Nanobody edits against a Candidatus Omnitrophota tetratricopeptide repeat protein

Target sequence (possibly one domain of the protein): MTREETRDFEILFFERLVKENPNYIDALILLAEVYTKNGLYEKGLQIDKRLAKLKTEDPIVHYNLACSFALVGEKDEAIVALKKAIEFGYTDFEHLKQDQDFKALRDDPRFQSLLLGKLRKSPRRN

Starting nanobody (VHH): DVQLVESGGGLVNPGGSLRLSCAASGRTSNNSIMGWFRQAPGKEREFVVAILLINNRNDAVSLEGRFTISRDNAKNTVYLQINSLRPEDTAVYYCASKAFSISGFRPVRFTADYWGQGTLVTVSS

Modelled complex:
């Protein structure tokens, strides 16, 4: 089986599963990943927005939403989502520093400030 | 690694039914997609049906009403029920599996695809 045939299968399967089960969190997470790894960033973003409405205080969901905003070039929204992820308990700043999804934000002062953790207002980390 | 072994193929009349089995062994996962593909003579391999396993929860999705998929987690076995068989269903049927992690950040890790050897279904009258 070619890589192209495998991609079509994954998209077909998860799209149908989510259509039949629109609030199934695990299926939504997998569909967003399948879209994103195949370069379908706008579709991935729409799924991550749905996840954020369903899991309003999940730091991982907000982190992944920030990734999707960054991938479509929505820098302001990416920063807002990343701040929410930190507010709700995201603490792996080494992962954040290395994540290529934020490549377009590396020179953004707001992103650099979050990496430095200069303000101890995040709920997590003294 | 995972090993997949299909069984249950054979000769059937049009309109009949057949149940295929795919037994999984080796390093199996609580998070996987298992599915069935088929390849008719002279054609490319095509998707038939799949089932998503998340821990102890099974979520089966049949893409056509004639194909029903189910899983026996205790035996690590997936079943394909084919109803209302047609000559166009004649093919070698392959079981496939792919595992993943769902607990973390993107990217989600997927394993390589694992494939069985295939089982032949022949529909004639």
């Amino acid at each position: 089986m070619t890589r192209e045939e495998t991609r079509d299968f994954e998209i077909l399967f998860f799209e149908r599963l989510v259509k039949e089960n629109p609030n199934y969190i695990d299926a939504l997470i997998l569909l967003a990943e399948v879209y994103t790894k195949n370069g379908l960033y706008e579709k991935g973003l729409q799924i991550d927005k749905r996840l954020a409405k369903l899991k309003t205080e999940d730091p991982i969901v907000h982190y992944n939403l920030a990734c999707s905003f960054a991938l479509v070039g929505e820098k302001d929204e990416a920063i807002v989502a990343l701040k929410k992820a930190i507010e709700f308990g995201y603490t792996d700043f080494e992962h954040l520093k290395q994540d290529q999804d934020f490549k377009a934000l590396r020179d953004d002062p707001r992103f650099q400030s979050l990496l430095l953790g200069k303000l101890r207002k995040s709920p997590r980390r003294n | 690694d995972v090993q997949l072994v299909e069984s249950g193929g054979g000769l059937v009349n049009p309109g009949g039914s057949l149940r295929l089995s795919c037994a999984a062994s080796g390093r199996t996962s609580n998070n996987s997609i298992m599915g069935w593909f088929r390849q008719a003579p002279g054609k490319e391999r095509e998707f038939v049906v799949a089932i998503l396993l998340i821990n102890n929860r099974n979520d089966a999705v049949s893409l056509e009403g004639r194909f029903t998929i189910s899983r026996d987690n205790a035996k690590n076995t997936v079943y394909l029920q084919i109803n209302s068989l047609r000559p166009e269903d004649t093919a070698v049927y392959y079981c496939a599996s792919k595992a993943f992690s769902i607990s973390g950040f993107r990217p989600v890790r997927f394993t390589a695809d694992y494939w069985g050897q295939g089982t032949l279904v022949t529909v004639s009258s």

The site was mostly helical. In the starting design, binder framework and CDR2 residues covered a hydrophobic patch around target F9, L12, F13 and F14, with CDR2 also reaching target Y24. CDR3 ran from target E10, across L30 and E33, to D48, N64 and Y90. Numbering is sequential along each chain and follows no antibody scheme.

All structures and binding effects described here were inferred by computation, and none was observed experimentally. Each variant was compared with the template, the best design up to that point.

1. D113→Y in CDR3 made the modelled interaction much stronger. The aspartate had only hydrogen-bonded to target T6, whereas the tyrosine lay against target M1, T6, F9 and E10 and hydrogen-bonded to E10. A neutral ring with a hydroxyl probably suited this partly hydrophobic, partly acidic surface better than a short carboxylate. The variant became the template.

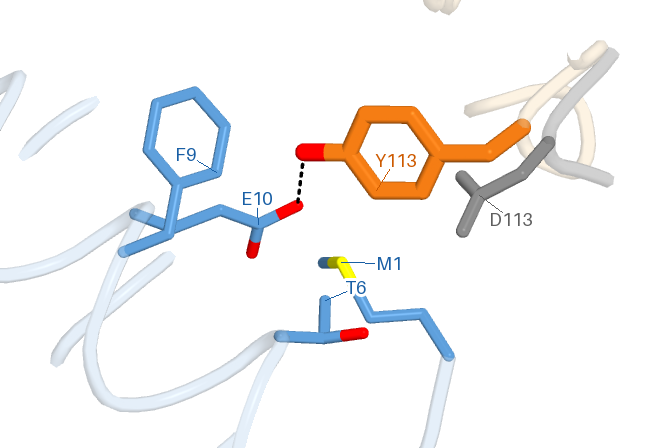
D113→Y beside target M1, T6, F9 and E10, with the old side chain gray, the new one orange and target residues blue. These views use one predicted model apiece and draw its polar contacts as dashes; the discussion ignores those that don't recur across predictions.

2. G104→D in CDR3 ranked worse. The glycine backbone had hydrogen-bonded to target N64, but the aspartate merely grazed target I60. Neighboring binder F105 also lost target Y63 and Y90, suggesting that the added side chain disturbed the loop's fit.

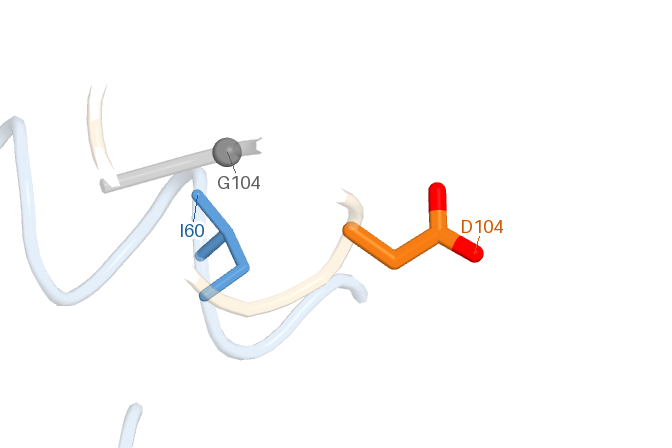
G104→D near target I60, with the old binder laid onto the new pose.

3. R57→P in CDR2 was predicted to diminish binding. The arginine had hydrogen-bonded to target N21 and rested against target Y24. Proline, which is short and cannot donate a hydrogen bond, kept only marginal contact with Y24.

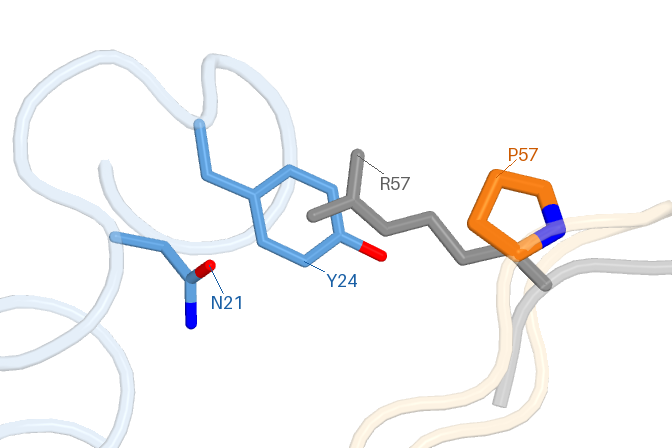
R57→P beside target N21 and Y24.

4. R57→P combined with K98→R in CDR3 came out behind in the prediction. The proline held no consistent target contact. At binder position 98, arginine reproduced the lysine's salt bridge to target E10 and its proximity to the like-charged target K37. Since R57→P had already fared poorly alone, little could be concluded about K98→R.

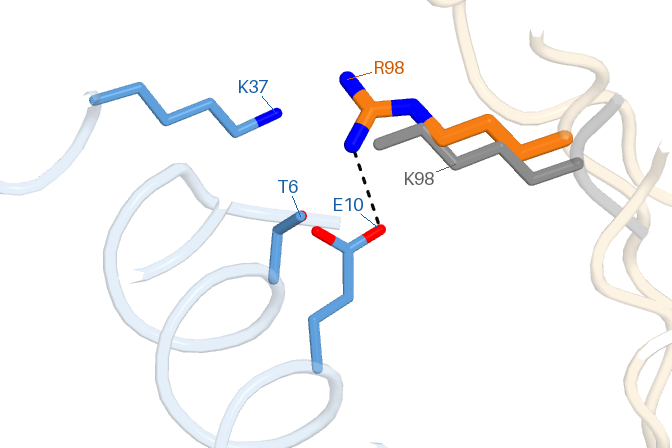
K98→R with target T6, E10 and K37.

5. R57→K was far inferior by the score. Lysine preserved the positive charge but did not maintain the arginine's contacts with target N21 and Y24. Charge alone therefore seemed insufficient, and arginine's flat guanidinium group may have fitted better against the tyrosine ring.

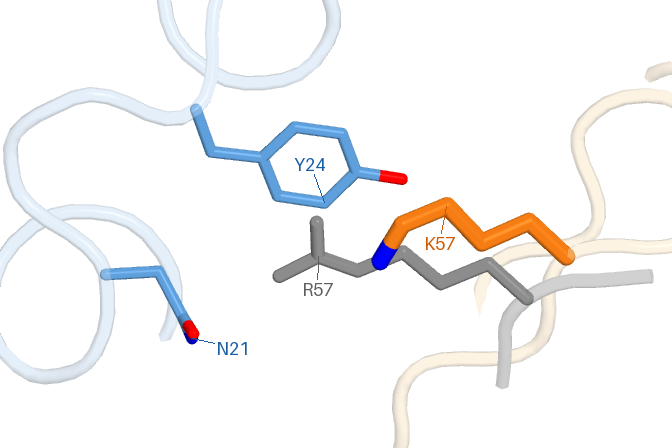
R57→K near target N21 and Y24.

6. I102→F in CDR3 was predicted to boost binding. Both side chains touched target D26, I29 and L30, so the larger ring may simply have covered that helical surface more fully. Elsewhere, binder I33 gained target F14, while binder R106 gained target I29 and lost its hydrogen bond to target S68. F102 joined Y113 in the template.

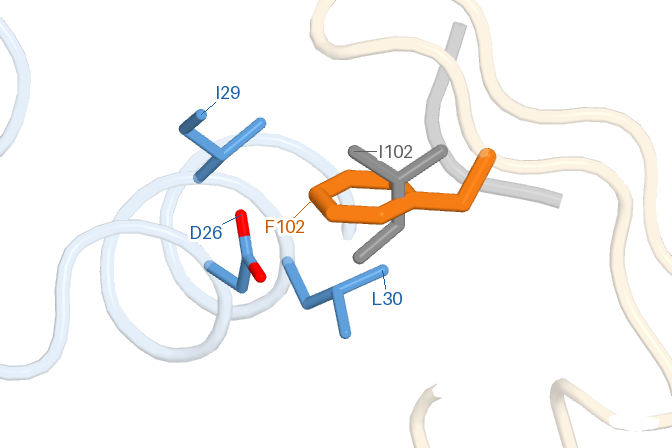
I102→F against target D26, I29 and L30.

7. F110→Y in CDR3 ranked about level with the template. The phenylalanine had lain against target E33, whereas the tyrosine contacted target R3 and T6, hydrogen-bonding to the latter. Several packing contacts disappeared elsewhere, possibly offsetting the new bond. The edit was not kept.

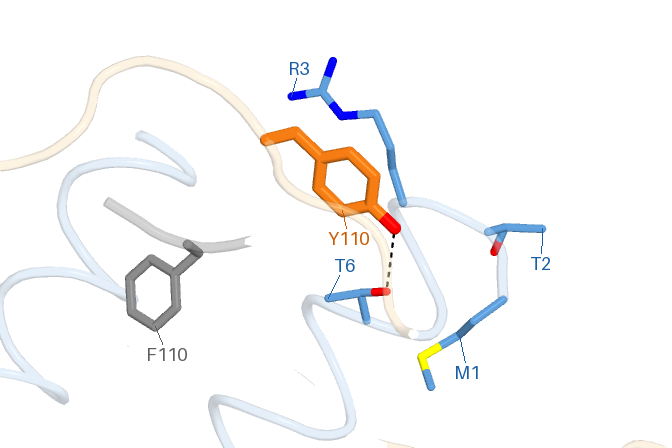
F110→Y with target M1, T2, R3 and T6, the old binder laid onto the new pose.

8. R57→K, now on the template carrying F102, made the modelled interaction much weaker. Here both arginine and lysine rested on target Y24. Binder L52 lost target L30, but the contacts did not explain so large a drop.

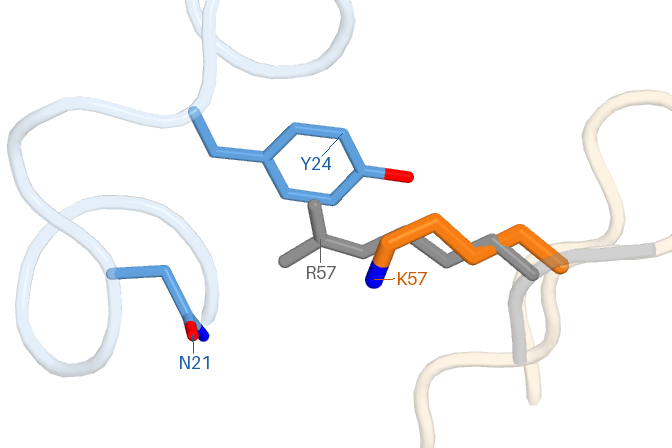
R57→K on the F102 template, near target N21 and Y24.

9. Y113→N ranked far worse. Asparagine only brushed target T6, giving up the tyrosine's packing on target M1 and F9 and its hydrogen bond to target E10. Together with the first variant, this suggested that removing the negative charge was not enough and that the position needed tyrosine's size and reach.

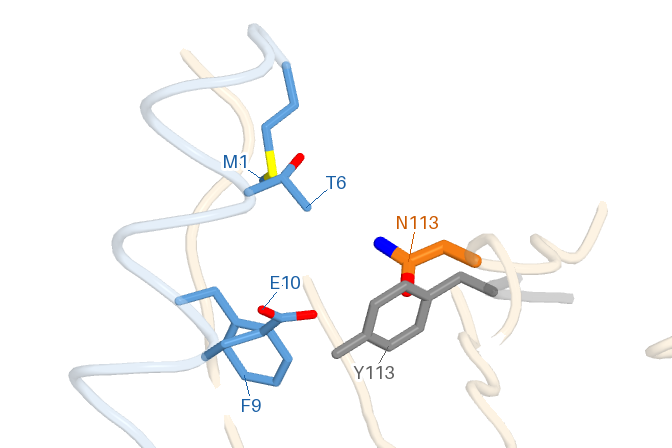
Y113→N beside target M1, T6, F9 and E10.

10. I33→W in CDR1 was inferior by the score. Isoleucine had nestled against target F9, F13 and F14. Tryptophan kept F9 and hydrogen-bonded to target E10 but left the other two rings, while binder L52 and F102 both lost target L30. The indole was probably too bulky for this spot.

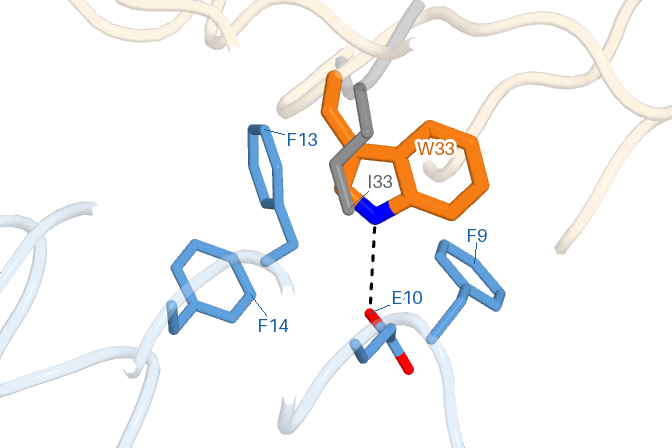
I33→W among target F9, E10, F13 and F14.

11. F100→Y in CDR3 came out behind in the prediction. The tyrosine retained the ring's contact with target L30, added target F14 and hydrogen-bonded to target E10. However, binder I33 lost F14 and binder L52 lost target L17, so accommodating the hydroxyl may have cost hydrophobic packing nearby.

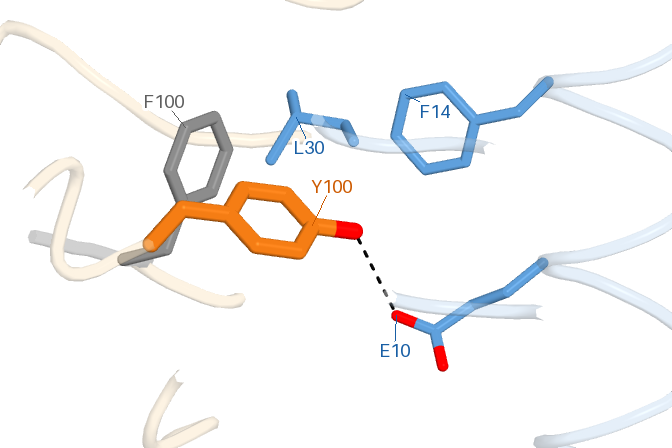
F100→Y with target E10, F14 and L30.

12. A50→G in CDR2 weakened the modelled interaction. The alanine methyl had touched target F9 and F13, whereas glycine scarcely reached F13. No other contact changed, which pointed to a small gap in the hydrophobic packing, although added backbone flexibility could have contributed.

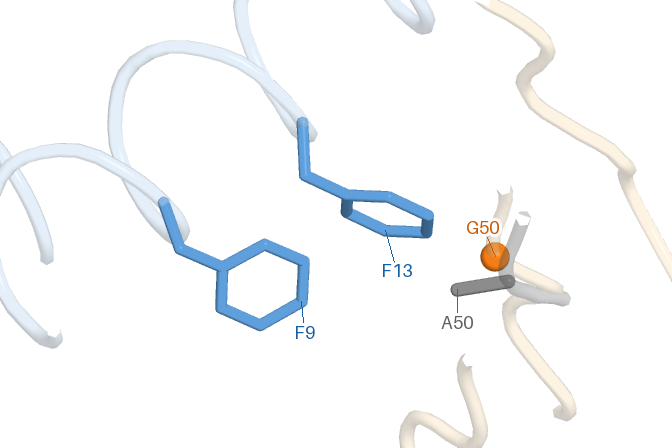
A50→G beside target F9 and F13.

13. R57→V together with F100→D ranked far worse. The complex could not be placed with confidence, so no new contacts could be assigned. The edits removed the arginine that had rested on target Y24 and put a charge where a ring had met target L30. Either could have been responsible.

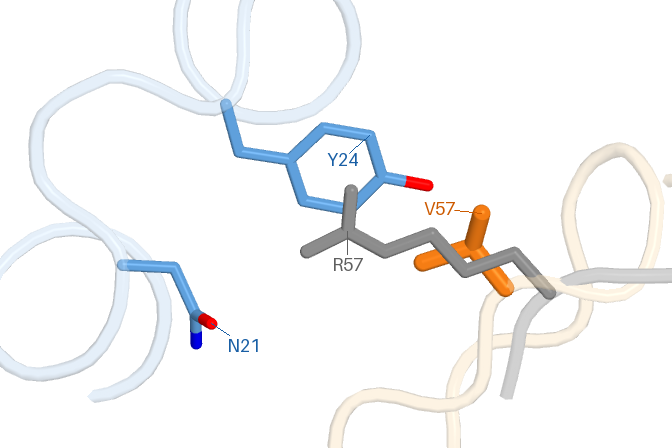
R57→V near target N21 and Y24, with the variant laid onto the earlier design's pose.

14. R57→T was predicted to diminish binding greatly. Threonine replaced the arginine's packing on target Y24 with a hydrogen bond, and binder D59 also bonded to Y24, but binder Y113 lost its bond to target E10. Polar contacts with Y24 apparently did not substitute for arginine.

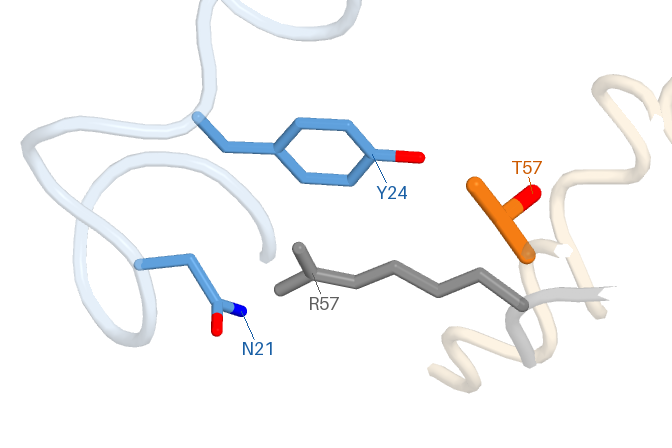
R57→T beside target N21 and Y24.

15. F105→P with F110→W, both in CDR3, came out ahead in the prediction. In the template, F105 had touched only target I60, whereas the proline also met target Y63, Y90 and H95. The tryptophan extended the old contact with target E33 to target F14 and L30 and hydrogen-bonded to E33. Binder R106 gained hydrogen bonds to target N64 and S68 while leaving target I29 and A32. Proline may have steadied the loop, and the indole suited a mixed hydrophobic and acidic surface, but neither edit was tested alone. Both entered the template.

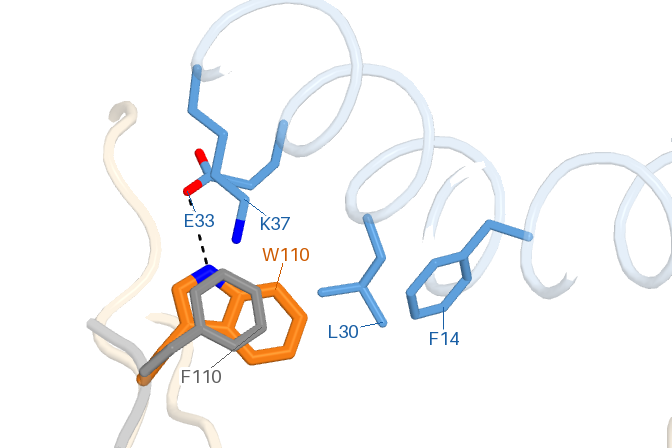
F110→W with target F14, L30, E33 and K37.

16. I33→Y ranked worse. Of the isoleucine's partners, target F9, F13 and F14, the tyrosine retained only F13. As with tryptophan, a large ring seemed to fit less well than a compact, branched side chain.

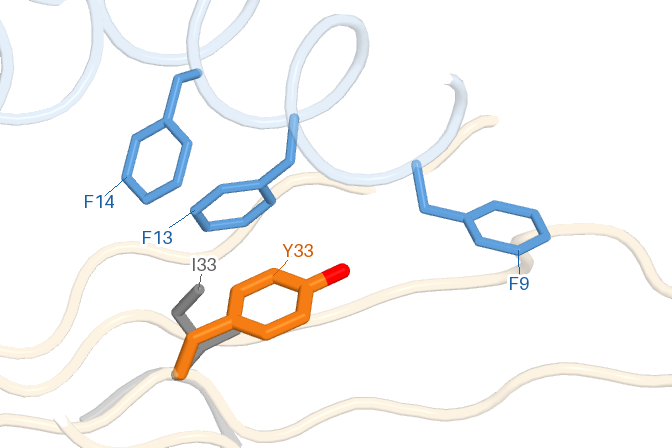
I33→Y among target F9, F13 and F14.

The best design overall was variant 15, carrying I102→F, F105→P, F110→W and D113→Y. It ranked far better than the start, and its interface was predicted with confidence.

Final sequence: DVQLVESGGGLVNPGGSLRLSCAASGRTSNNSIMGWFRQAPGKEREFVVAILLINNRNDAVSLEGRFTISRDNAKNTVYLQINSLRPEDTAVYYCASKAFSFSGPRPVRWTAYYWGQGTLVTVSS

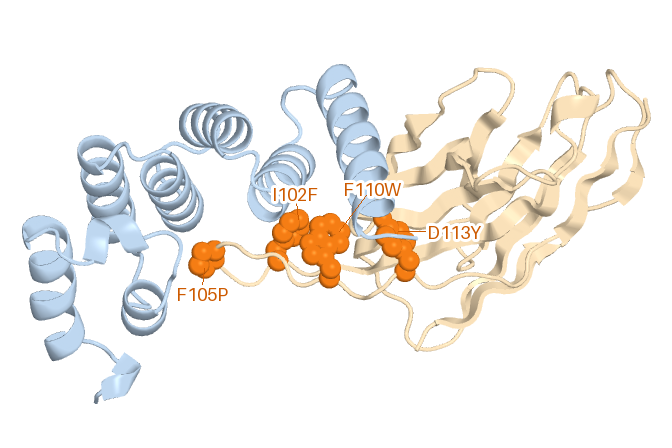
The final complex, with the target pale blue, the binder pale orange and side chains that differ from the start as orange spheres.

The predictions favored aromatic CDR3 side chains along the target helices. These were tyrosine at binder position 113, covering target M1 and F9 and bonding to E10, and phenylalanine at 100 and 102, over target L30. Proline at 105 and tryptophan at 110 were favored as a pair. Against the target's phenylalanine patch, compact hydrophobic residues did best at binder positions 33 (isoleucine) and 50 (alanine), and arginine outperformed every replacement tried at 57, beside target Y24. Binder K98 and R106 formed salt bridges to target E10 and D48, and L52 lay across the hydrophobic patch, although none was edited in isolation.

The predictions disfavored large rings at binder position 33, glycine at 50, aspartate in place of G104, a hydroxyl on F100, short polar residues at 113, and even lysine at 57. A new hydrogen bond generally did not help when existing packing was lost with it.